Biochemist: Which surface of the target, the Lachnospiraceae protein FliW, does this 89-residue minibinder cover?

The target sequence is MHFNTPCFGTVEYEQKDIIHFQDGLFGFENMIDYLLIHISPIEDSFMYLQSLQDENLSFILANPFTLYPGYSPSLSKEDLIQLDLQDDTPVIFYSICVLNKNIAHSTCNLKAPLVIRTDTRKGFQVVLQDPQYGFHHPFPDLSLDERGELRC

The starting binder is SRAKLIAAIAKSLANARREIAGGLEETREGLRKQRGRVRAHIENLILFLLIIRRHLDLNDPEVREVVRQINEVLDELDDLRDRVERALQ

Backbone model:
Amino acid sequence: MHFNTPCFGTVEYEQKDIIHFQDGLFGFENMIDYLLIHISPIEDSFMYLQSLQDENLSFILANPFTLYPGYSPSLSKEDLIQLDLQDDTPVIFYSICVLNKNIAHSTCNLKAPLVIRTDTRKGFQVVLQDPQYGFHHPFPDLSLDERGELRC
Amino acid sequence: SRAKLIAAIAKSLANARREIAGGLEETREGLRKQRGRVRAHIENLILFLLIIRRHLDLNDPEVREVVRQINEVLDELDDLRDRVERALQ
Repeated sequence: MHFNTPCFGTVEYEQKDIIHFQDGLFGFENMIDYLLIHISPIEDSFMYLQSLQDENLSFILANPFTLYPGYSPSLSKEDLIQLDLQDDTPVIFYSICVLNKNIAHSTCNLKAPLVIRTDTRKGFQVVLQDPQYGFHHPFPDLSLDERGELRC
Repeated sequence: SRAKLIAAIAKSLANARREIAGGLEETREGLRKQRGRVRAHIENLILFLLIIRRHLDLNDPEVREVVRQINEVLDELDDLRDRVERALQ
């Protein structure tokens, strides 16, 4: 199967590559089927989430554990039951990000991450109960440590 | 690898330049779609700047030229975005 993207041209995919958000995403509840596209061949901290229903709808996803090493999302018992998640269910978390050319003004949604079951490729957007996480969490300062030695 | 990253960036720059060269869409529905495409191009190129800063040598002349081209195209995309938004008002 083929799909045209603005940034990457035509991408080829199979049925098994589709991520199914049966309830959609917040604000896009009728957009169900997505592809994850690798942006960089040399790292996986960021992914491109492309709608298969609207070629002009996409999101930048970040791996929140890489950007925020202290990130410790805790799903409620209600969430685990509703999403049919057990202790051995393999999942991955992503955060939707809004990028600004001034990186200090860029944000990630740590409060409402995407949770994707890697066994079924079913995805869900959930709201965490922990008040320390925000919908517009600022990007970390990348200038200071081994991560911040960008300007050596 | 470095070469694969630079090749991916070049492809994205070419796609963004094609959007810019096409100018404004002529219909309101076309402009709404274009708004989405322009936003996607902008965010994709910003992300490449982040990746470059993390993984490449900013003193390398080839890397400096890639960064210069990204910033030039980002400026043109910002202008196109403003023009699309004004046309949609």

Structural biologist: It covers a largely hydrophobic patch of strands, including F46 and I60, and the loops around it. The binder's second helix lies across the patch, its first meets the target loops bearing C7 and P41, and its third reaches target K101. These structures are computed, and every effect on binding is judged from a prediction of the interface rather than measured.

Biochemist: Let's call the best design at each point the parent. What does the binder mutation K33G do?

Structural biologist: It underperforms the parent in silico by a wide margin. K33, in helix 2, rests against target N56, whereas the mutant cannot be placed reliably on FliW. Glycine removes that side chain and favors a helix much less, and either change could matter.

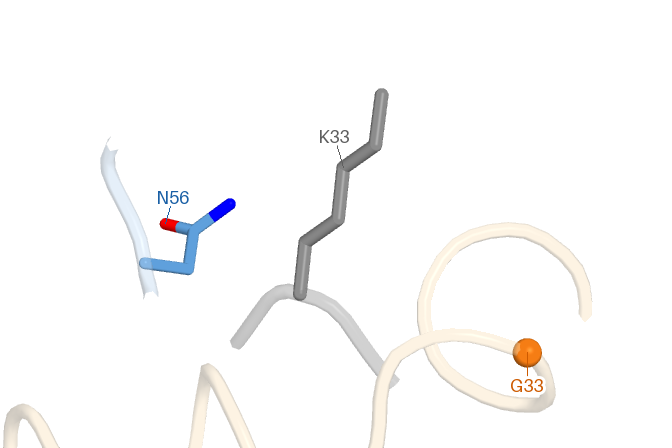
K33G laid onto the parent's pose near target N56, with the old side chain gray, the new one orange and target residues blue. Throughout, dashed lines are the polar contacts of just the one model drawn; the text goes by what most predictions agree on, which may be fewer bonds.

Biochemist: What about N44V, farther along that helix?

Structural biologist: This mutant outperforms the parent in silico and takes its place. Asparagine touches target C7 and F8, and valine keeps both while adding target Y48. A nonpolar side chain probably suits these aromatic surroundings better than an amide, which needs hydrogen-bond partners when buried.

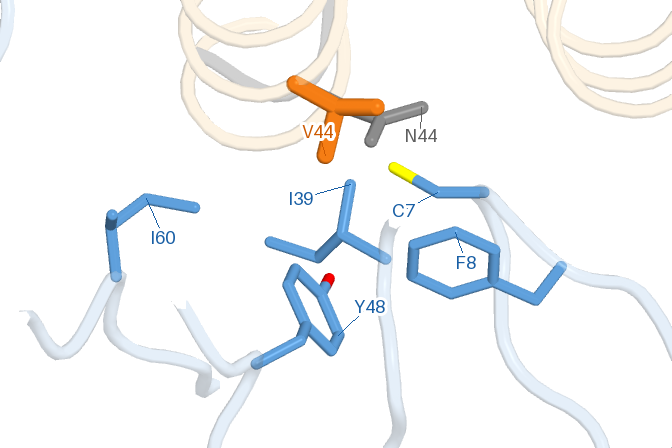
N44V with target C7, F8, I39, Y48 and I60.

Biochemist: With V44 carried forward, how does L50M fare?

Structural biologist: It underperforms in silico. Either side chain reaches from helix 2 to target I103 and F139. Elsewhere, binder R37 gains a salt bridge to target E55 and binder H41 a hydrogen bond to the backbone of target P6, while binder E43 loses its bond to the backbone of target L99. That loss or methionine's flexibility may be the cost, but the contacts don't settle it.

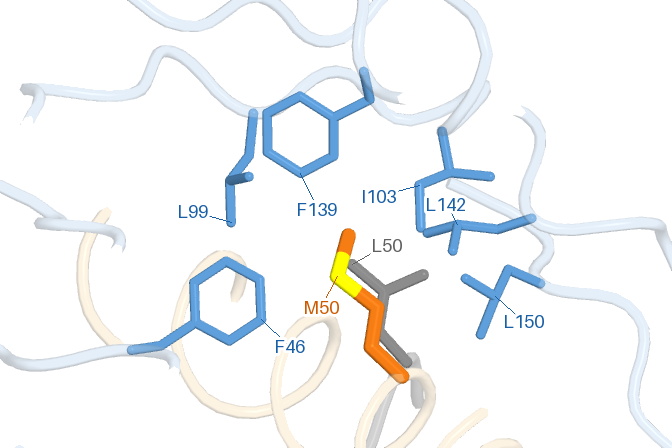
L50M among target F46, L99, I103, F139, L142 and L150.

Biochemist: And F48N?

Structural biologist: In silico it underperforms severely. The parent's F48, on helix 2, lies against target I39, and with asparagine no dependable binding arrangement emerges. A small polar group is presumably a poor substitute for a ring covering a hydrophobic side chain.

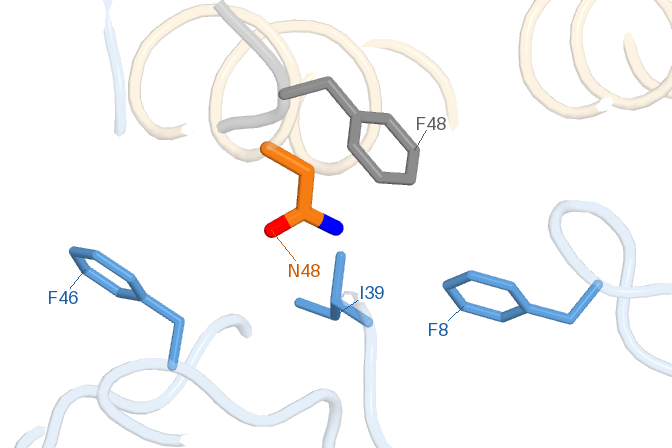
F48N laid onto the parent's pose, with target F8, I39 and F46.

Biochemist: What happens with L58P?

Structural biologist: The mutant greatly underperforms in silico. L58 sits in the loop after binder helix 2 and only grazes target R151, yet proline leaves the complex uncertain. With so little contact to lose, I suspect that proline's constrained backbone disturbs the turn between helices.

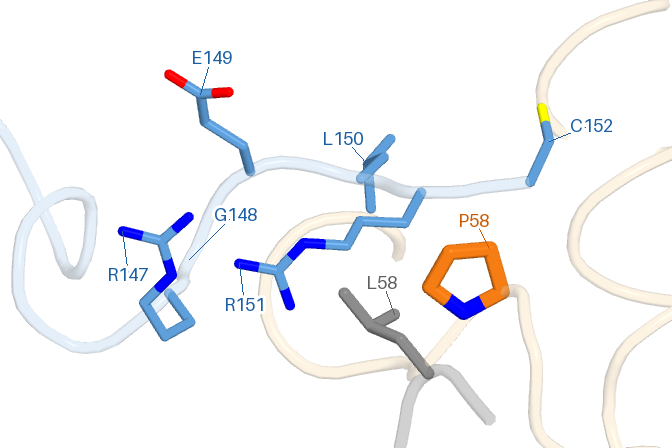
L58P laid onto the parent's pose beside target R147 through C152.

Biochemist: How about R64D, in the third helix?

Structural biologist: It also underperforms heavily in silico. R64 has no consistent partner on the target, so lost contacts don't explain why the mutant lacks a convincing placement. Reversing the charge, or aspartate's weak preference for helices, might unsettle the binder itself.

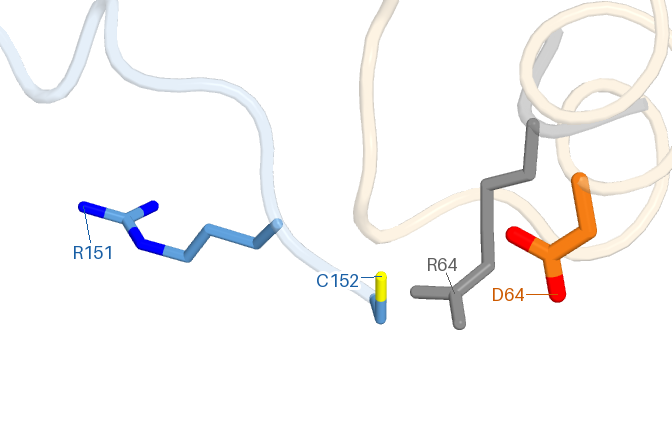
R64D laid onto the parent's pose near target R151 and C152.

Biochemist: And S12V, in the first?

Structural biologist: It roughly matches the parent in silico and isn't kept. Serine brushes target C7, while valine leans on target F8. Binder L5 and I51 pick up target P41 and S40, respectively, but binder H55 loses a hydrogen bond to target E43. These changes may offset one another.

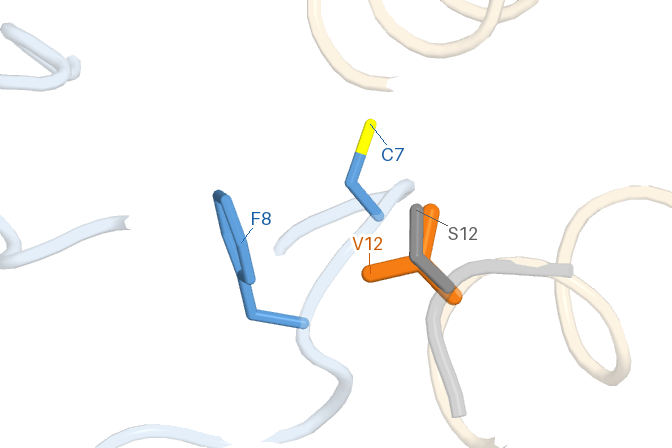
S12V beside target C7 and F8.

Biochemist: What does H41F do?

Structural biologist: The two designs come out about level in silico, so histidine stays. From helix 2 it touches target C7, and phenylalanine reaches target P6 too. Binder S12 also gains a hydrogen bond to the backbone of C7, and binder I51 meets target S40. The extra contacts bring no clear predicted benefit.

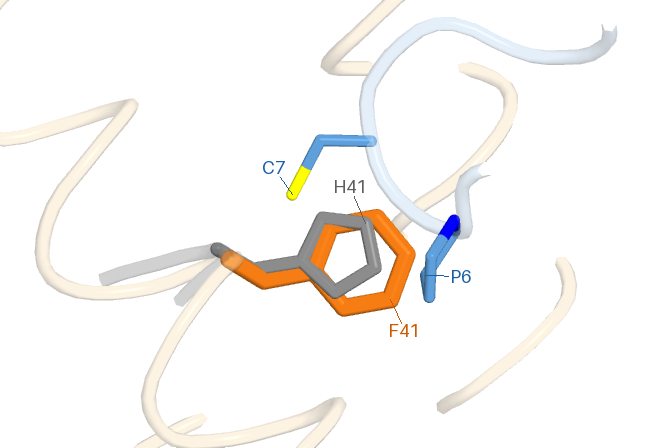
H41F beside target P6 and C7.

Biochemist: Back in the binder's loop, how does L58Y compare?

Structural biologist: It underperforms sharply in silico. Leucine's glancing contact with target R151 gives way to a complex that cannot be modelled with confidence. Since proline and tyrosine both fare poorly, the loop may depend on leucine's particular size and shape, beyond any need for backbone freedom.

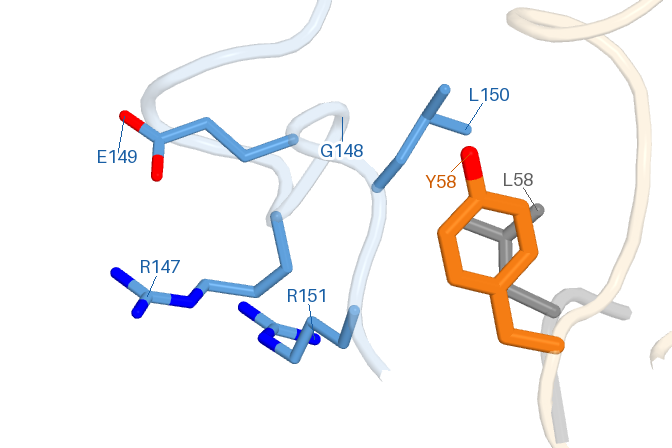
L58Y laid onto the parent's pose beside target R147 through R151.

Biochemist: What about K4A?

Structural biologist: Little changes in silico, and the parent stands. Alanine at this helix 1 position touches target P41 just as lysine does, and binder L5 joins it there. Lysine's length and charge seem dispensable.

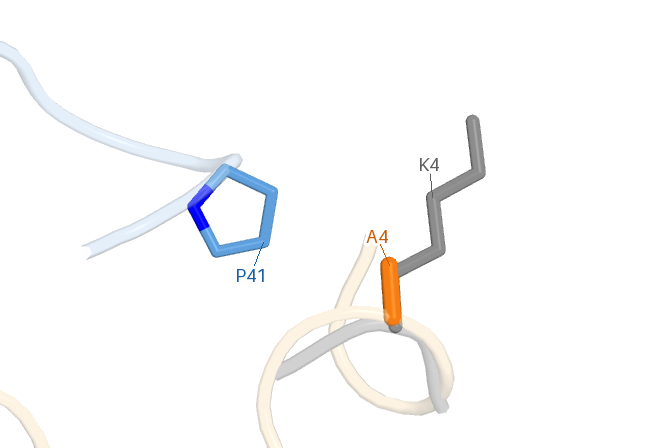
K4A next to target P41.

Biochemist: And L47V, in the middle of helix 2?

Structural biologist: Valine outperforms leucine in silico, giving a new parent with N44V+L47V. Leucine contacts target I39, F46, I60 and L99, and valine retains all but L99. Meanwhile binder A8 gains target P41, and binder L50 gains target F46. The shorter side chain may let neighboring residues settle against the surface.

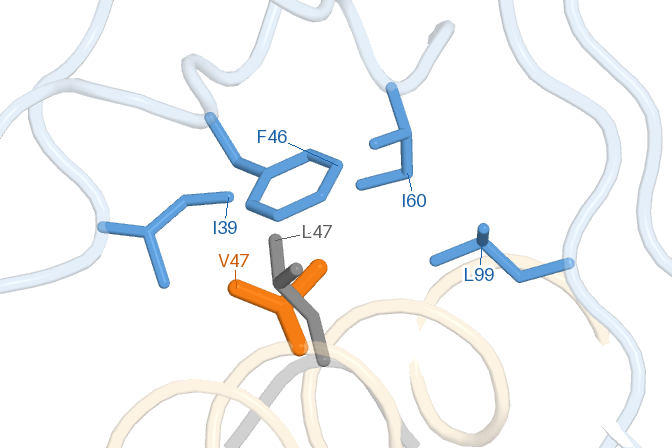
L47V among target I39, F46, I60 and L99.

Biochemist: On that parent, what does V67Y do?

Structural biologist: It underperforms by a long way in silico. V67, in helix 3, nestles against C152 at the target's end, and with tyrosine the binder's position becomes doubtful. There may be too little room for a large ring.

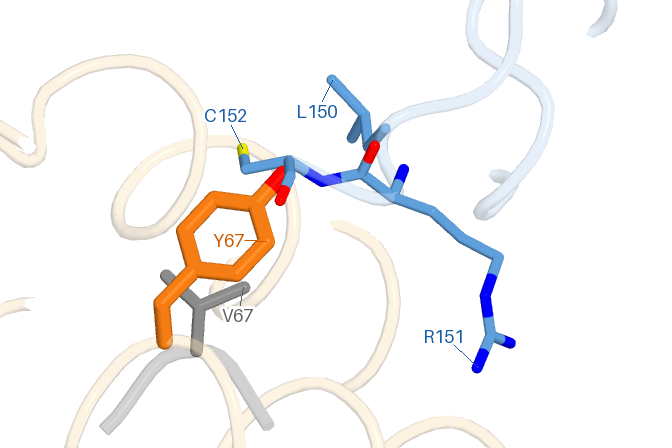
V67Y laid onto the parent's pose, with target L150, R151 and C152.

Biochemist: How does L50I fare?

Structural biologist: It is about even with the parent in silico, and leucine is retained. Both isomers touch target F46 and I103, with isoleucine exchanging target L150 for L142. Given methionine's result on the earlier parent, this site may prefer a branched hydrophobic side chain.

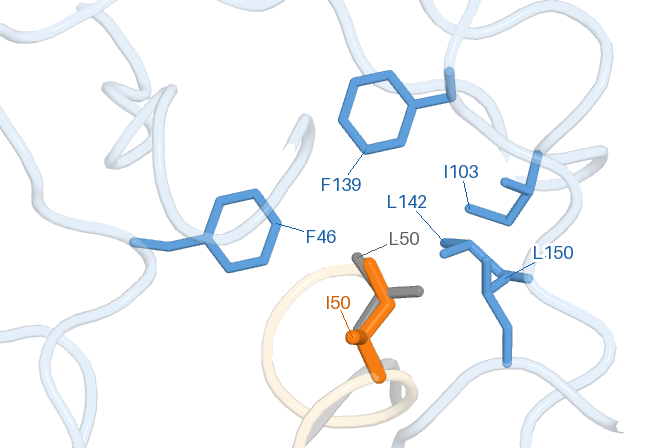
L50I among target F46, I103, F139, L142 and L150.

Biochemist: What about A40T?

Structural biologist: In silico, this mutant underperforms drastically. A40, on helix 2, sits against target Y48, and threonine yields no trustworthy complex. Its branch and hydroxyl probably fit poorly where a methyl group is enough.

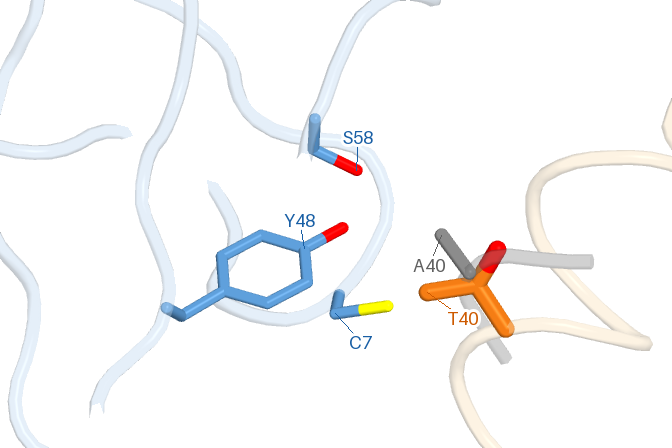
A40T laid onto the parent's pose, with target C7, Y48 and S58.

Biochemist: And R53Y?

Structural biologist: It performs much like the parent in silico and is set aside. Arginine, late in helix 2, donates a hydrogen bond to the backbone of target L142. Tyrosine instead lies against target L150, while binder L58 and V67 lose touch with target C152. The new packing may compensate for those losses.

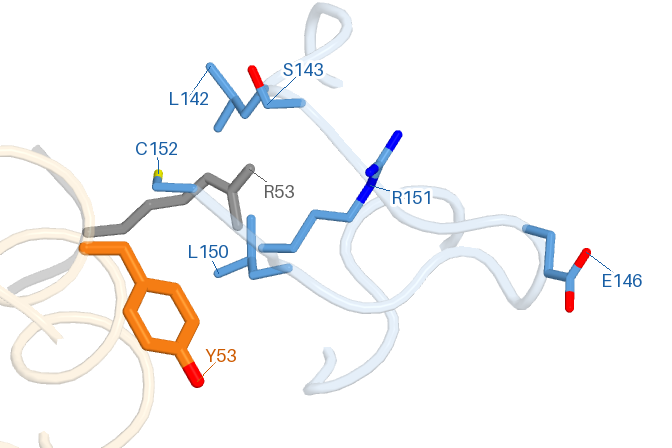
R53Y with target L142, S143, E146, L150, R151 and C152.

Biochemist: What does K4W do?

Structural biologist: It makes no appreciable difference in silico, so lysine remains. Tryptophan keeps the contact with target P41, though binder A8 loses its own. With alanine, lysine and tryptophan all tolerated, this position appears to care little about size or charge.

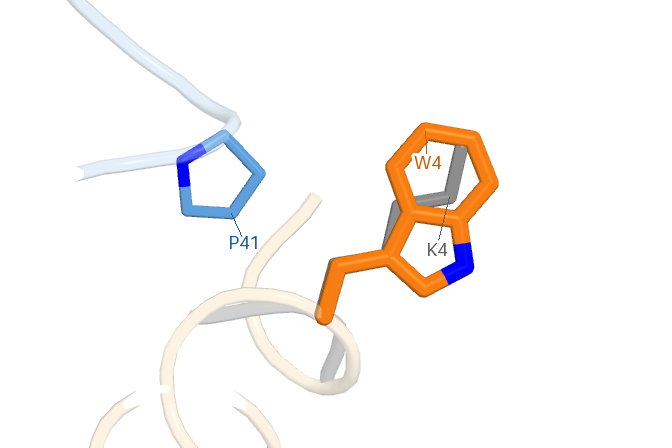
K4W next to target P41.

Biochemist: Which design comes out best overall?

Structural biologist: The one carrying N44V+L47V, which far outperforms the starting binder in silico and has a confidently predicted interface.

Its sequence is SRAKLIAAIAKSLANARREIAGGLEETREGLRKQRGRVRAHIEVLIVFLLIIRRHLDLNDPEVREVVRQINEVLDELDDLRDRVERALQ

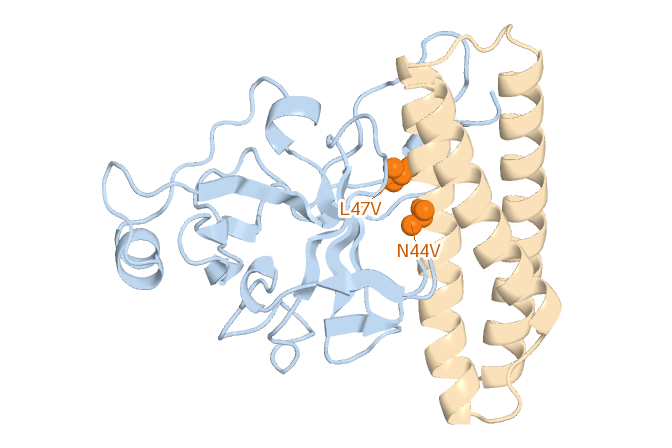
The whole final complex, with the target pale blue, the binder pale orange and the N44V+L47V side chains as orange spheres.

Biochemist: So what does FliW want from a binder?

Structural biologist: The predictions favor a compact hydrophobic face on helix 2. That means alanine at 40 against target Y48, valine at 44 against target C7, F8 and Y48, and valine at 47 against target I39, F46 and I60. Beside these, they favor larger nonpolar groups: phenylalanine at 48, and leucine or isoleucine at 50.

Polar contacts border that face in the model. Binder E43 bonds to the backbone of target L99, and binder R54 and D75 form salt bridges with target E43 and K101, respectively, although no mutant tests these directly. Binder positions 4, 12, 41 and 53 accept the alternatives tried without clear gain.

The predictions argue against extra bulk at binder positions 40 and 67, asparagine at 44 or 48, methionine at 50 and glycine at 33. They also favor keeping binder L58 and R64, which seem to matter despite having little contact with the target.